# Minibinder design against a stress responsive A/B barrel domain

An arginine on a target helix is the most distinctive residue of this site, offering both a positive charge and a long side chain to lie against. The target is a stress responsive A/B barrel domain from Bacteroidia, and the binder is a 74-residue helical minibinder. All structures and effects described here come from prediction, not measurement, and real binding may differ.

Target sequence: MIKHLVLFKLKAFATEAAKTAKLNEIKKSLEALPATIKVIKSLEVGINVNPDEDYDIALSVEVETMDDLEIYAKHPDHVACGAILRAVMQSRACVDYLI

Starting binder: SSEEEEELDEQLLKIFDKLDDEELEDYYDFFGPRIFLDILKQVIKHAIKKGKSKKFWKRYEKFKKKFEEEEKKR

Folding the sequences together gives this model.
């Protein structure tokens, strides 16, 4: 089993309300993926609640194999989620590990 | 199945066809070079298979070449 763990930091927003609305939009889009991307064994999205930490949102995905991770990464529905994130993303960090 | 792969490739082509050049460059930053280049290769291959004009798929060939050169410099 592979855990795909991704952190995203968004660009600056004019208001906190605009940033919160965007984070919730991103969360909803990512949470829809398990319905269509069958290699996903589990998916969780968390929005940061700690103002002392820099990253805004975490994505945790479990897939069986590294080949399945590539299927997930290249899936059109995942690529479409990238459209929402790419417009507002400042930084991304990722680690993939065995569990 | 081959039919499911064809459907996914067509979906990728439709997504990329809606993006302007700046948006395509943003995808390179989002996916990183290896995944983005692989997606471009799939889109180009599918466009050729479907008989799209050279003008149509050459746009993606330009981006693929640009980012392959950037990978060599890293």
């Amino acid at each position: 089993m592979i855990k795909h763990l991704v952190l995203f930091k968004l660009k600056a927003f004019a208001t906190e309300a605009a940033k919160t609305a965007k984070l919730n939009e991103i969360k909803k889009s990512l949470e829809a993926l398990p319905a269509t991307i069958k290699v996903i064994k589990s998916l969780e999205v968390g929005i940061n609640v700690n103002p002392d930490e820099d990253y805004d949102i975490a994505l945790s995905v479990e897939v069986e194999t590294m080949d399945d991770l590539e299927i997930y990464a290249k899936h059109p529905d995942h690529v479409a989620c990238g459209a929402i994130l790419r417009a507002v993303m400042q930084s991304r960090a990722c680690v993939d590990y065995l569990i | 199945s081959s039919e499911e792969e064809e459907e996914l490739d067509e979906q990728l082509l439709k997504i990329f066809d809606k993006l302007d050049d700046e948006e395509l460059e943003d995808y390179y930053d989002f996916f990183g070079p290896r995944i983005f280049l692989d997606i471009l290769k799939q889109v180009i291959k599918h466009a050729i298979k479907k008989g799209k004009s050279k003008k149509f798929w050459k746009r993606y060939e330009k981006f693929k070449k640009k980012f392959e050169e950037e990978e060599k410099k890293r």

In the starting model, binder helix 1 rests on target Pro76 and Val79. Helix 2 runs from target Val79 past Gly82 to the arginine, Arg86, while helix 3 meets target Glu70, Ala73 and Lys74. All mutations are in the binder, and each variant is made from the best design so far and compared with it.

## 1. P33L

P33L: predicted binding deteriorates relative to the starting design. Binder Pro33, in helix 3, has no consistent contact with the target, yet with leucine there the binder cannot be placed with confidence. The proline may help shape the start of its helix, though contacts cannot establish this. The starting design is kept.

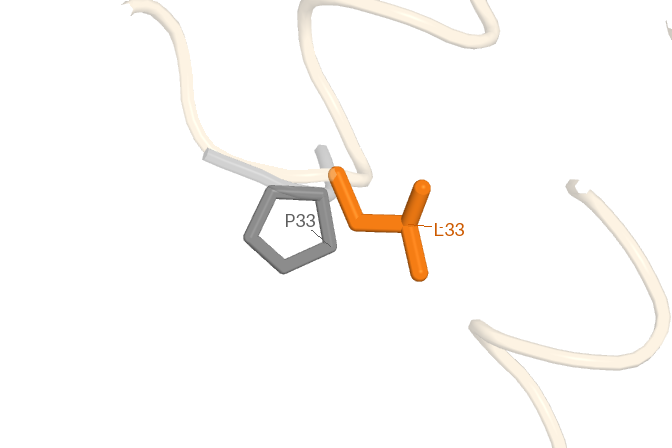
P33L, with no target residue near enough to draw; close-ups show the old side chain in gray, the new one in orange and target residues in blue. Throughout, dashed lines are the polar contacts of just the one model drawn; some don't hold up in repeat predictions, and the text doesn't count them.

## 2. F30L and D38S

In a word, the prediction for F30L with D38S is "better". In helix 2, binder Phe30 lies against target Phe8, Gly82, Leu85 and Met89. Leu30 gives up Phe8, keeps the others, and adds contact with target Arg86 and a backbone hydrogen bond to Arg92. In helix 3, Ser38 replaces the salt bridge from Asp38 to target Lys74 with a hydrogen bond. Binder Tyr27 also leaves target Ala83.

Leucine may fit this nonpolar patch more comfortably than a rigid ring, but this variant cannot divide the credit between the mutations. Both are carried forward.

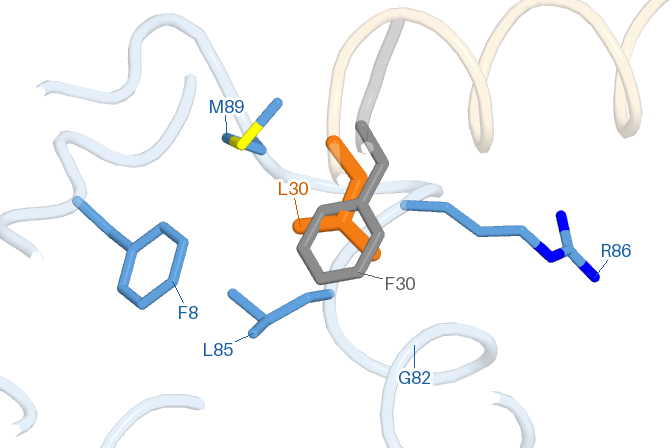
F30L beside target Phe8, Gly82, Leu85, Arg86 and Met89.

## 3. F31Y

With F31Y, the modelled interaction is undermined. Binder Phe31, in helix 2, sits against target His78 and Val79. Tyrosine keeps these contacts and adds a hydrogen bond to His78, but binder Leu30 loses touch with target Arg86, and Ser38 no longer packs against target Lys74. Making room for the hydroxyl may shift the binder enough to outweigh the new bond. Phe31 stays.

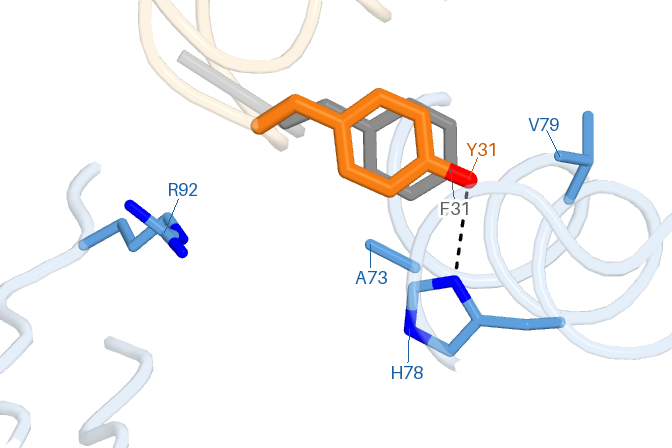
F31Y among target Ala73, His78, Val79 and Arg92.

## 4. I39L

I39L: computed binding improves over the best design so far. Binder Ile39, in helix 3, touches only target Lys74, whereas leucine also reaches Val79. The two side chains are the same size, but leucine branches farther from the backbone, which probably lets it extend the nonpolar cluster around the valine. The mutation is retained.

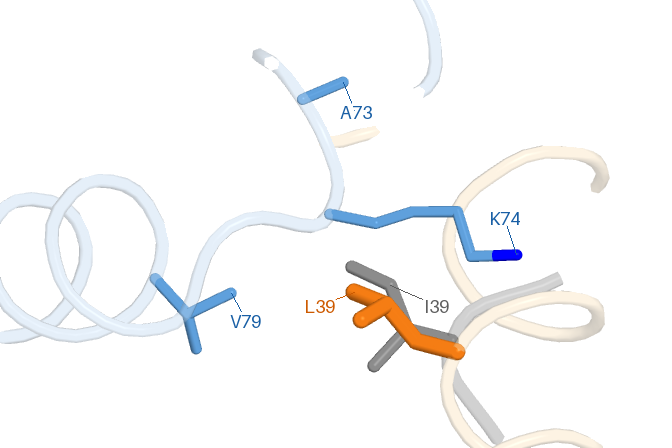
I39L near target Ala73, Lys74 and Val79.

## 5. Y27R and L39K

The forecast for Y27R with L39K comes down to "much worse". Binder Tyr27, in helix 2, covers target Val79, Gly82 and Arg86 and hydrogen-bonds to the Val79 backbone, while Leu39 meets Lys74 and Val79. With both replaced, the model finds no reliable binding arrangement.

Each mutation puts a positive charge into a largely nonpolar contact near a positive target residue, so either could be responsible. Neither is adopted.

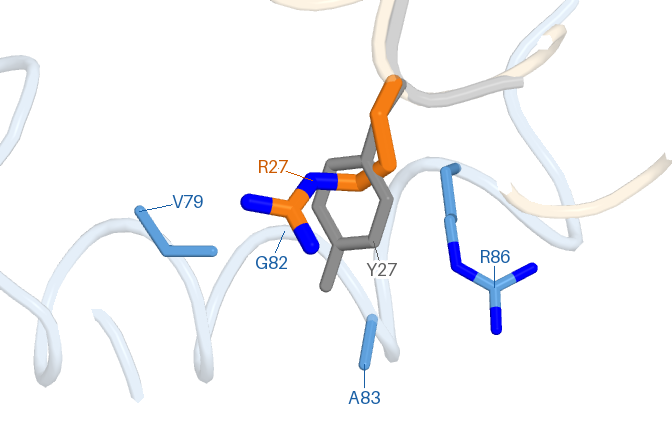
Y27R with target Val79, Gly82, Ala83 and Arg86, the variant overlaid on the earlier design's pose.

## 6. Q11R

Due to Q11R, the predicted interaction is reinforced. Binder Gln11, in helix 1, leans on target Pro76. Arginine preserves that contact and forms a salt bridge with the neighbouring Asp77. Its length and charge appear to let it reach an acidic partner at no cost in packing. Arg11 joins the best design so far.

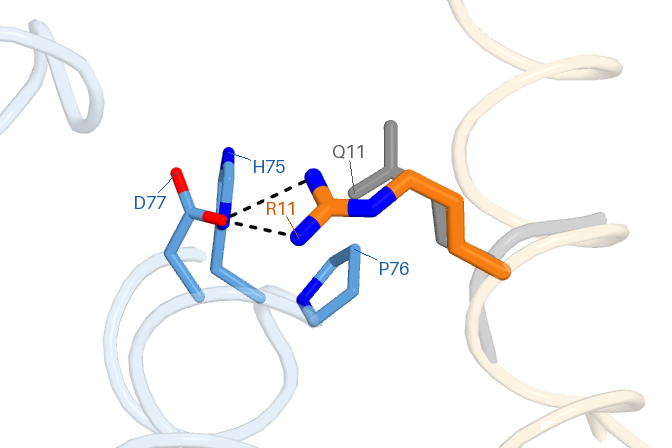
Q11R alongside target His75, Pro76 and Asp77.

## 7. S38E

S38E: expected binding deteriorates sharply. Binder Ser38 hydrogen-bonds to target Lys74. Glutamate might seem a natural partner for lysine, but here it only rests against it, loses the hydrogen bond and brings its negative charge close to target Glu70. Binder Leu8 also parts from target His75.

Repulsion from Glu70 is a likely cause. The shorter aspartate of the starting design does pair with Lys74, so reach probably matters as well as charge. Serine is kept.

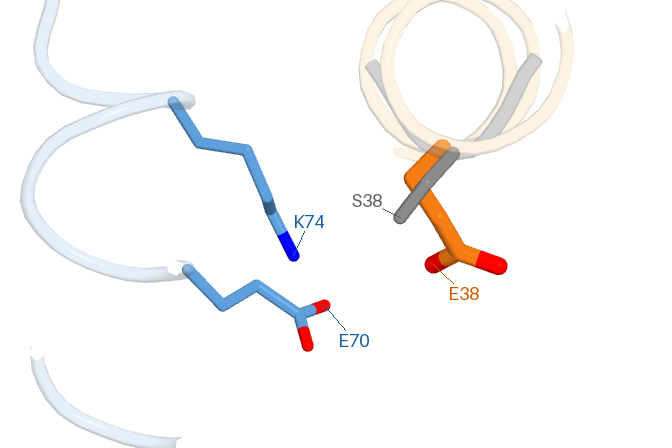
S38E with target Glu70 and Lys74.

## 8. E23D and L30F

Summed up briefly, E23D with L30F is predicted to be much worse. In helix 2, binder Asp23 keeps the packing and salt bridge that Glu23 makes with target Arg86. Phe30 reaches target Phe8 but lacks the backbone hydrogen bond to Arg92. Elsewhere, binder Tyr27 regains target Ala83 and Ile35 loses Ala73.

These shifts suggest that the binder sits a little differently, but they do not show which mutation costs more. Both are dropped.

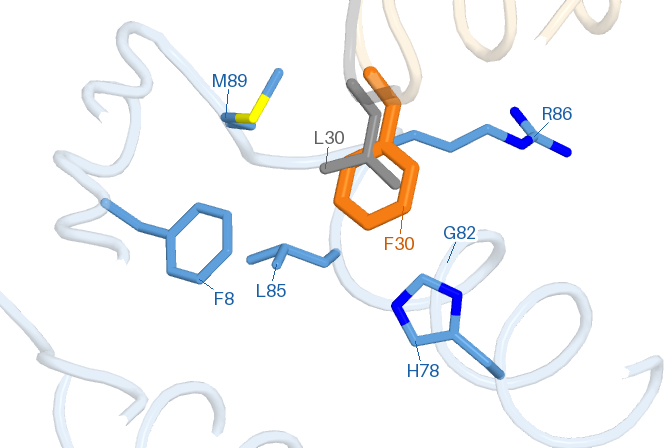
L30F surrounded by target Phe8, His78, Gly82, Leu85, Arg86 and Met89.

## 9. D26P and Q42N

With D26P and Q42N, the modelled interaction is badly undermined. Binder Pro26 still touches target Arg86, as Asp26 does, but Glu23 loses both its packing and its salt bridge there, and Tyr27 loses its hydrogen bond to the target Val79 backbone. In helix 3, Gln42 hydrogen-bonds to target Lys74, which the shorter Asn42 only grazes. Binder Phe16 picks up contact with Val79.

Proline lacks a backbone NH and may distort helix 2, although the lost bond at position 42 could also contribute. The variant is set aside.

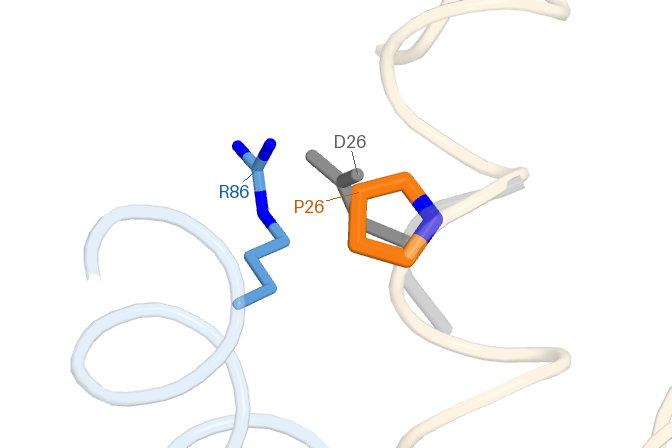
D26P next to target Arg86.

## 10. E23D and D26N

E23D and D26N: predicted binding falls far below that of the best design so far. Binder Asp23 maintains the salt bridge to target Arg86, and Asn26 adds a hydrogen bond to that residue's backbone. Binder Tyr27 gains target Ala83 and Arg34 pairs with target Glu70, while Leu30 slips off Arg86.

With so much gained, the contacts explain the result poorly. Shortening one acid and neutralising the other may leave the arginine less well complemented. Neither mutation is kept.

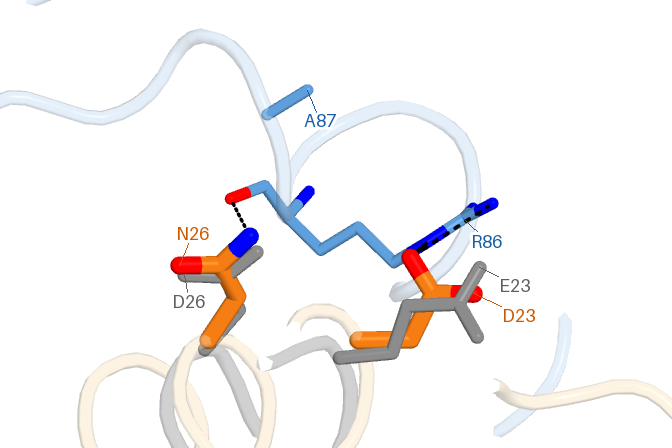
D26N and E23D beside target Arg86 and Ala87.

## 11. L12V

One word covers the computed effect of L12V: worse. Binder Leu12, in helix 1, spans target Pro76 and Val79, but the shorter valine reaches only Pro76. Binder Phe16 comes into contact with Val79, and Leu8 leaves target His75. Leucine's extra length seems to be needed to cover this nonpolar surface, and Leu12 remains.

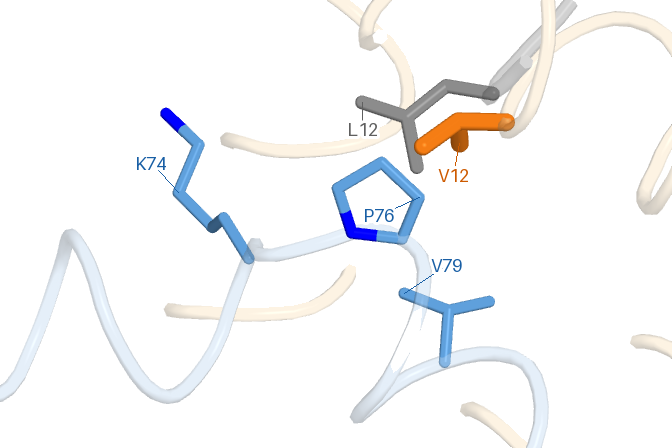
L12V near target Lys74, Pro76 and Val79.

## 12. E23D and F31Q

Due to E23D and F31Q, the predicted interaction is greatly weakened. Binder Asp23 again holds its salt bridge to target Arg86. Where Phe31 lies against target His78 and Val79, glutamine merely brushes Ala73 and His78, and binder Leu30 loses Arg86.

Removing a nonpolar ring from the middle of the interface is a plausible cause, though its effect is not separated from that of E23D. The best design so far is unchanged.

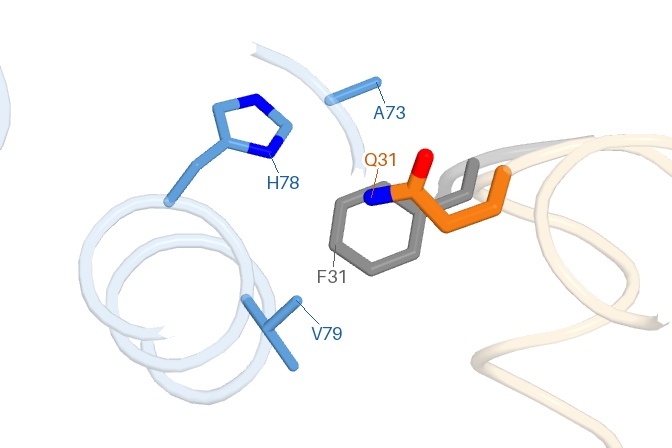
F31Q facing target Ala73, His78 and Val79.

## 13. L39I

L39I: modelled binding deteriorates markedly. Back at binder position 39, isoleucine keeps target Lys74 but no longer reaches Val79, and binder Leu8 loses target His75. This reverses variant 4 and supports the inference that side-chain shape matters here, beyond hydrophobicity alone. Leu39 stays.

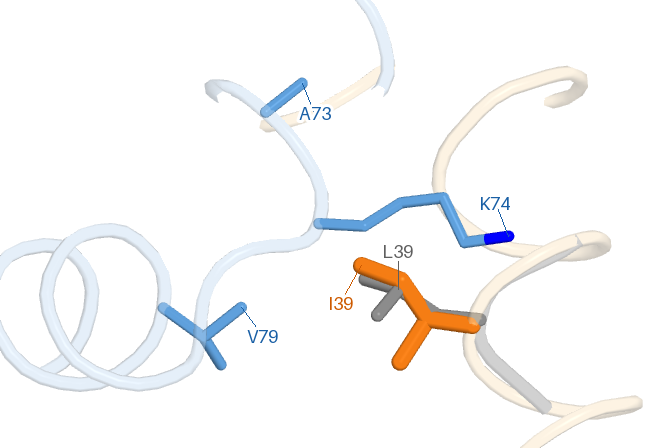
L39I with target Ala73, Lys74 and Val79.

## 14. F31R and L39F

Put simply, F31R with L39F is expected to be far worse. Binder Phe31 and Leu39 both bear on target Val79, with Phe31 also on His78 and Leu39 on Lys74. After the mutations, the model cannot settle on a position for the binder. Arginine may bury a charge, and phenylalanine may crowd the space that leucine fills, but their effects cannot be told apart. Both are discarded.

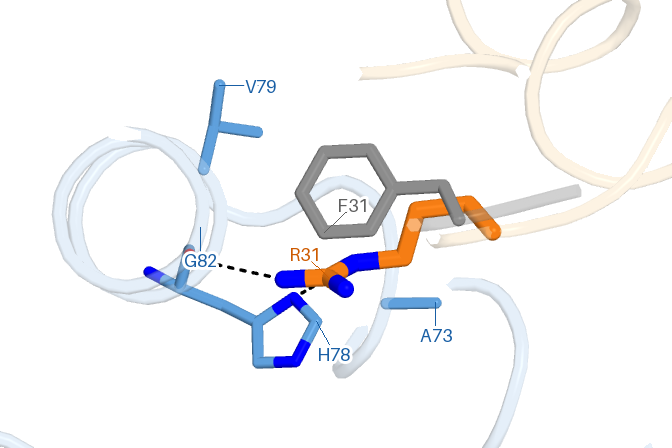
F31R among target Ala73, His78, Val79 and Gly82.

## 15. D26E and D29N

With D26E and D29N, the computed interaction is reinforced. In the best design so far, binder Asp26 touches target Arg86 without a salt bridge. The longer Glu26 forms one, joining Glu23 at the arginine. Position 29, also in helix 2, only skims target Met89 and Arg92 as either aspartate or asparagine.

The new salt bridge is a reasonable explanation, but neither mutation is tested alone. Both are carried forward.

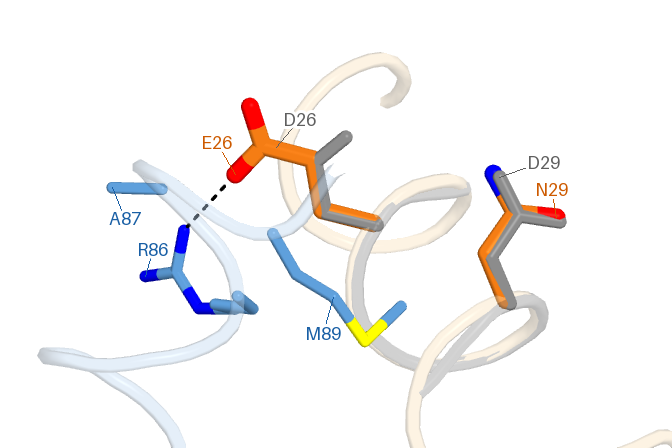
D26E and D29N near target Arg86, Ala87 and Met89.

## 16. E23D

E23D: predicted binding declines relative to the best design so far. Binder Asp23 packs against target Arg86 and forms a salt bridge just as Glu23 does, so the contacts do not account for the difference. Glutamate may reach the arginine with less strain, and it generally suits helices better. E23D may therefore also contribute to the losses in variants 8, 10 and 12. Glu23 is retained.

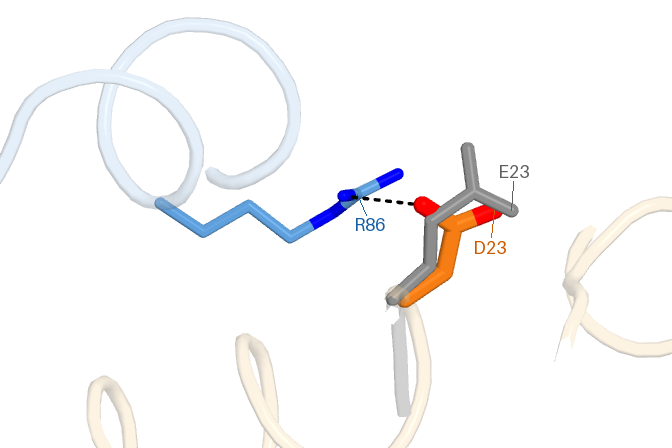
E23D beside target Arg86.

## 17. L30F

The short verdict on L30F is "much worse", as modelled. Binder Phe30 keeps all of leucine's contacts, including the backbone hydrogen bond to target Arg92, and adds target His78. No lost contact explains the drop, but the larger ring may be too tight a fit over target Gly82. This isolated change suggests that F30L contributes to the gain in variant 2. Leu30 is kept.

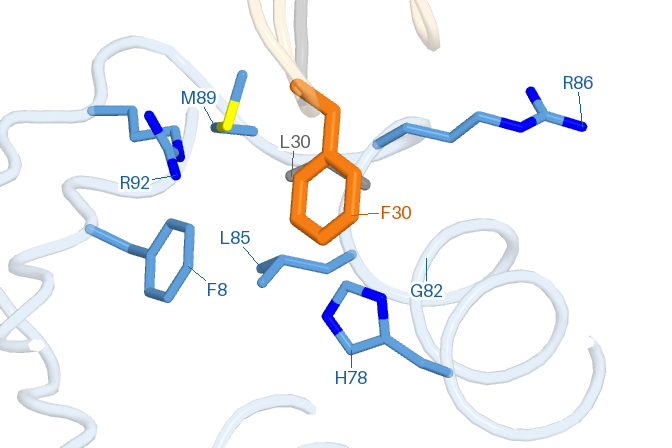
L30F with target Phe8, His78, Gly82, Leu85, Arg86, Met89 and Arg92.

## 18. E23R

Due to E23R, the predicted interaction is severely undermined. Binder position 23 loses its packing and salt bridge with target Arg86, and the new arginine pairs with target Asp77 instead, in an altered pose. Reversing the charge probably drives it away from Arg86, and the substitute salt bridge does not make up the loss. The mutation is not adopted.

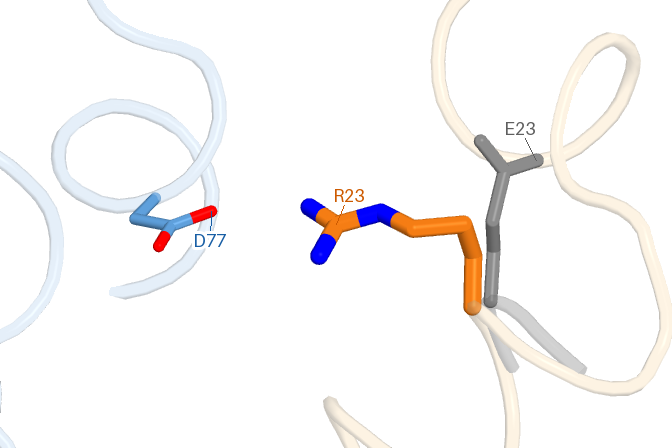
E23R with target Asp77, the old binder overlaid on the new pose.

## Final design

The best design overall is variant 15, which carries Q11R, D26E, D29N, F30L, D38S and I39L. It is predicted to bind far better than the starting design, with a confidently modelled interface.

Final binder: SSEEEEELDERLLKIFDKLDDEELEEYYNLFGPRIFLSLLKQVIKHAIKKGKSKKFWKRYEKFKKKFEEEEKKR

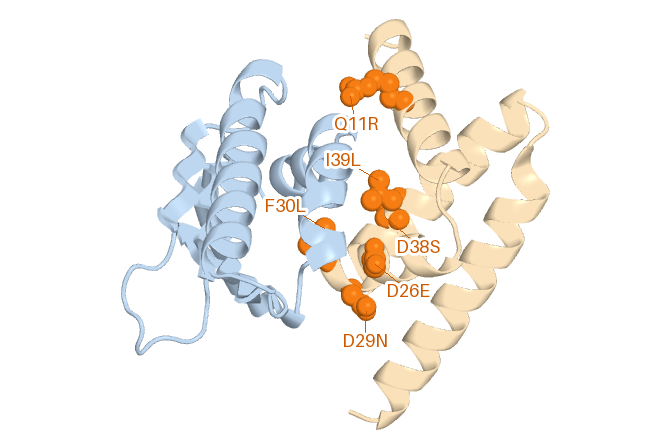
The final complex, with the target in pale blue, the binder in pale orange and the side chains that differ from the start as orange spheres.

## What this target wants from a binder

The predictions favor a well-fitted nonpolar centre around target Pro76 and Val79. Binder Leu8, Leu12 and Ile15 cover the proline, while Leu12, Ile15, Tyr27, Phe31 and Leu39 surround the valine and Ile35 rests on target Ala73. Shape counts: leucine is preferred to valine at binder position 12, to isoleucine at 39 and to phenylalanine at 30, and phenylalanine is preferred to tyrosine at 31.

Around that centre, the predictions favor polar side chains of matching charge and reach. Binder Glu23 and Glu26 pair with target Arg86, Arg11 pairs with target Asp77, and Ser38 and Gln42 hydrogen-bond to target Lys74.

They disfavor a shorter acid or a positive charge at binder position 23, glutamate at 38 near target Glu70, and leucine in place of Pro33. Charged or polar replacements at 27, 31 and 39 and proline at 26 also look risky, although the evidence comes mostly from paired mutations. An extra contact is no guarantee of better predicted binding, since fit appears to matter more.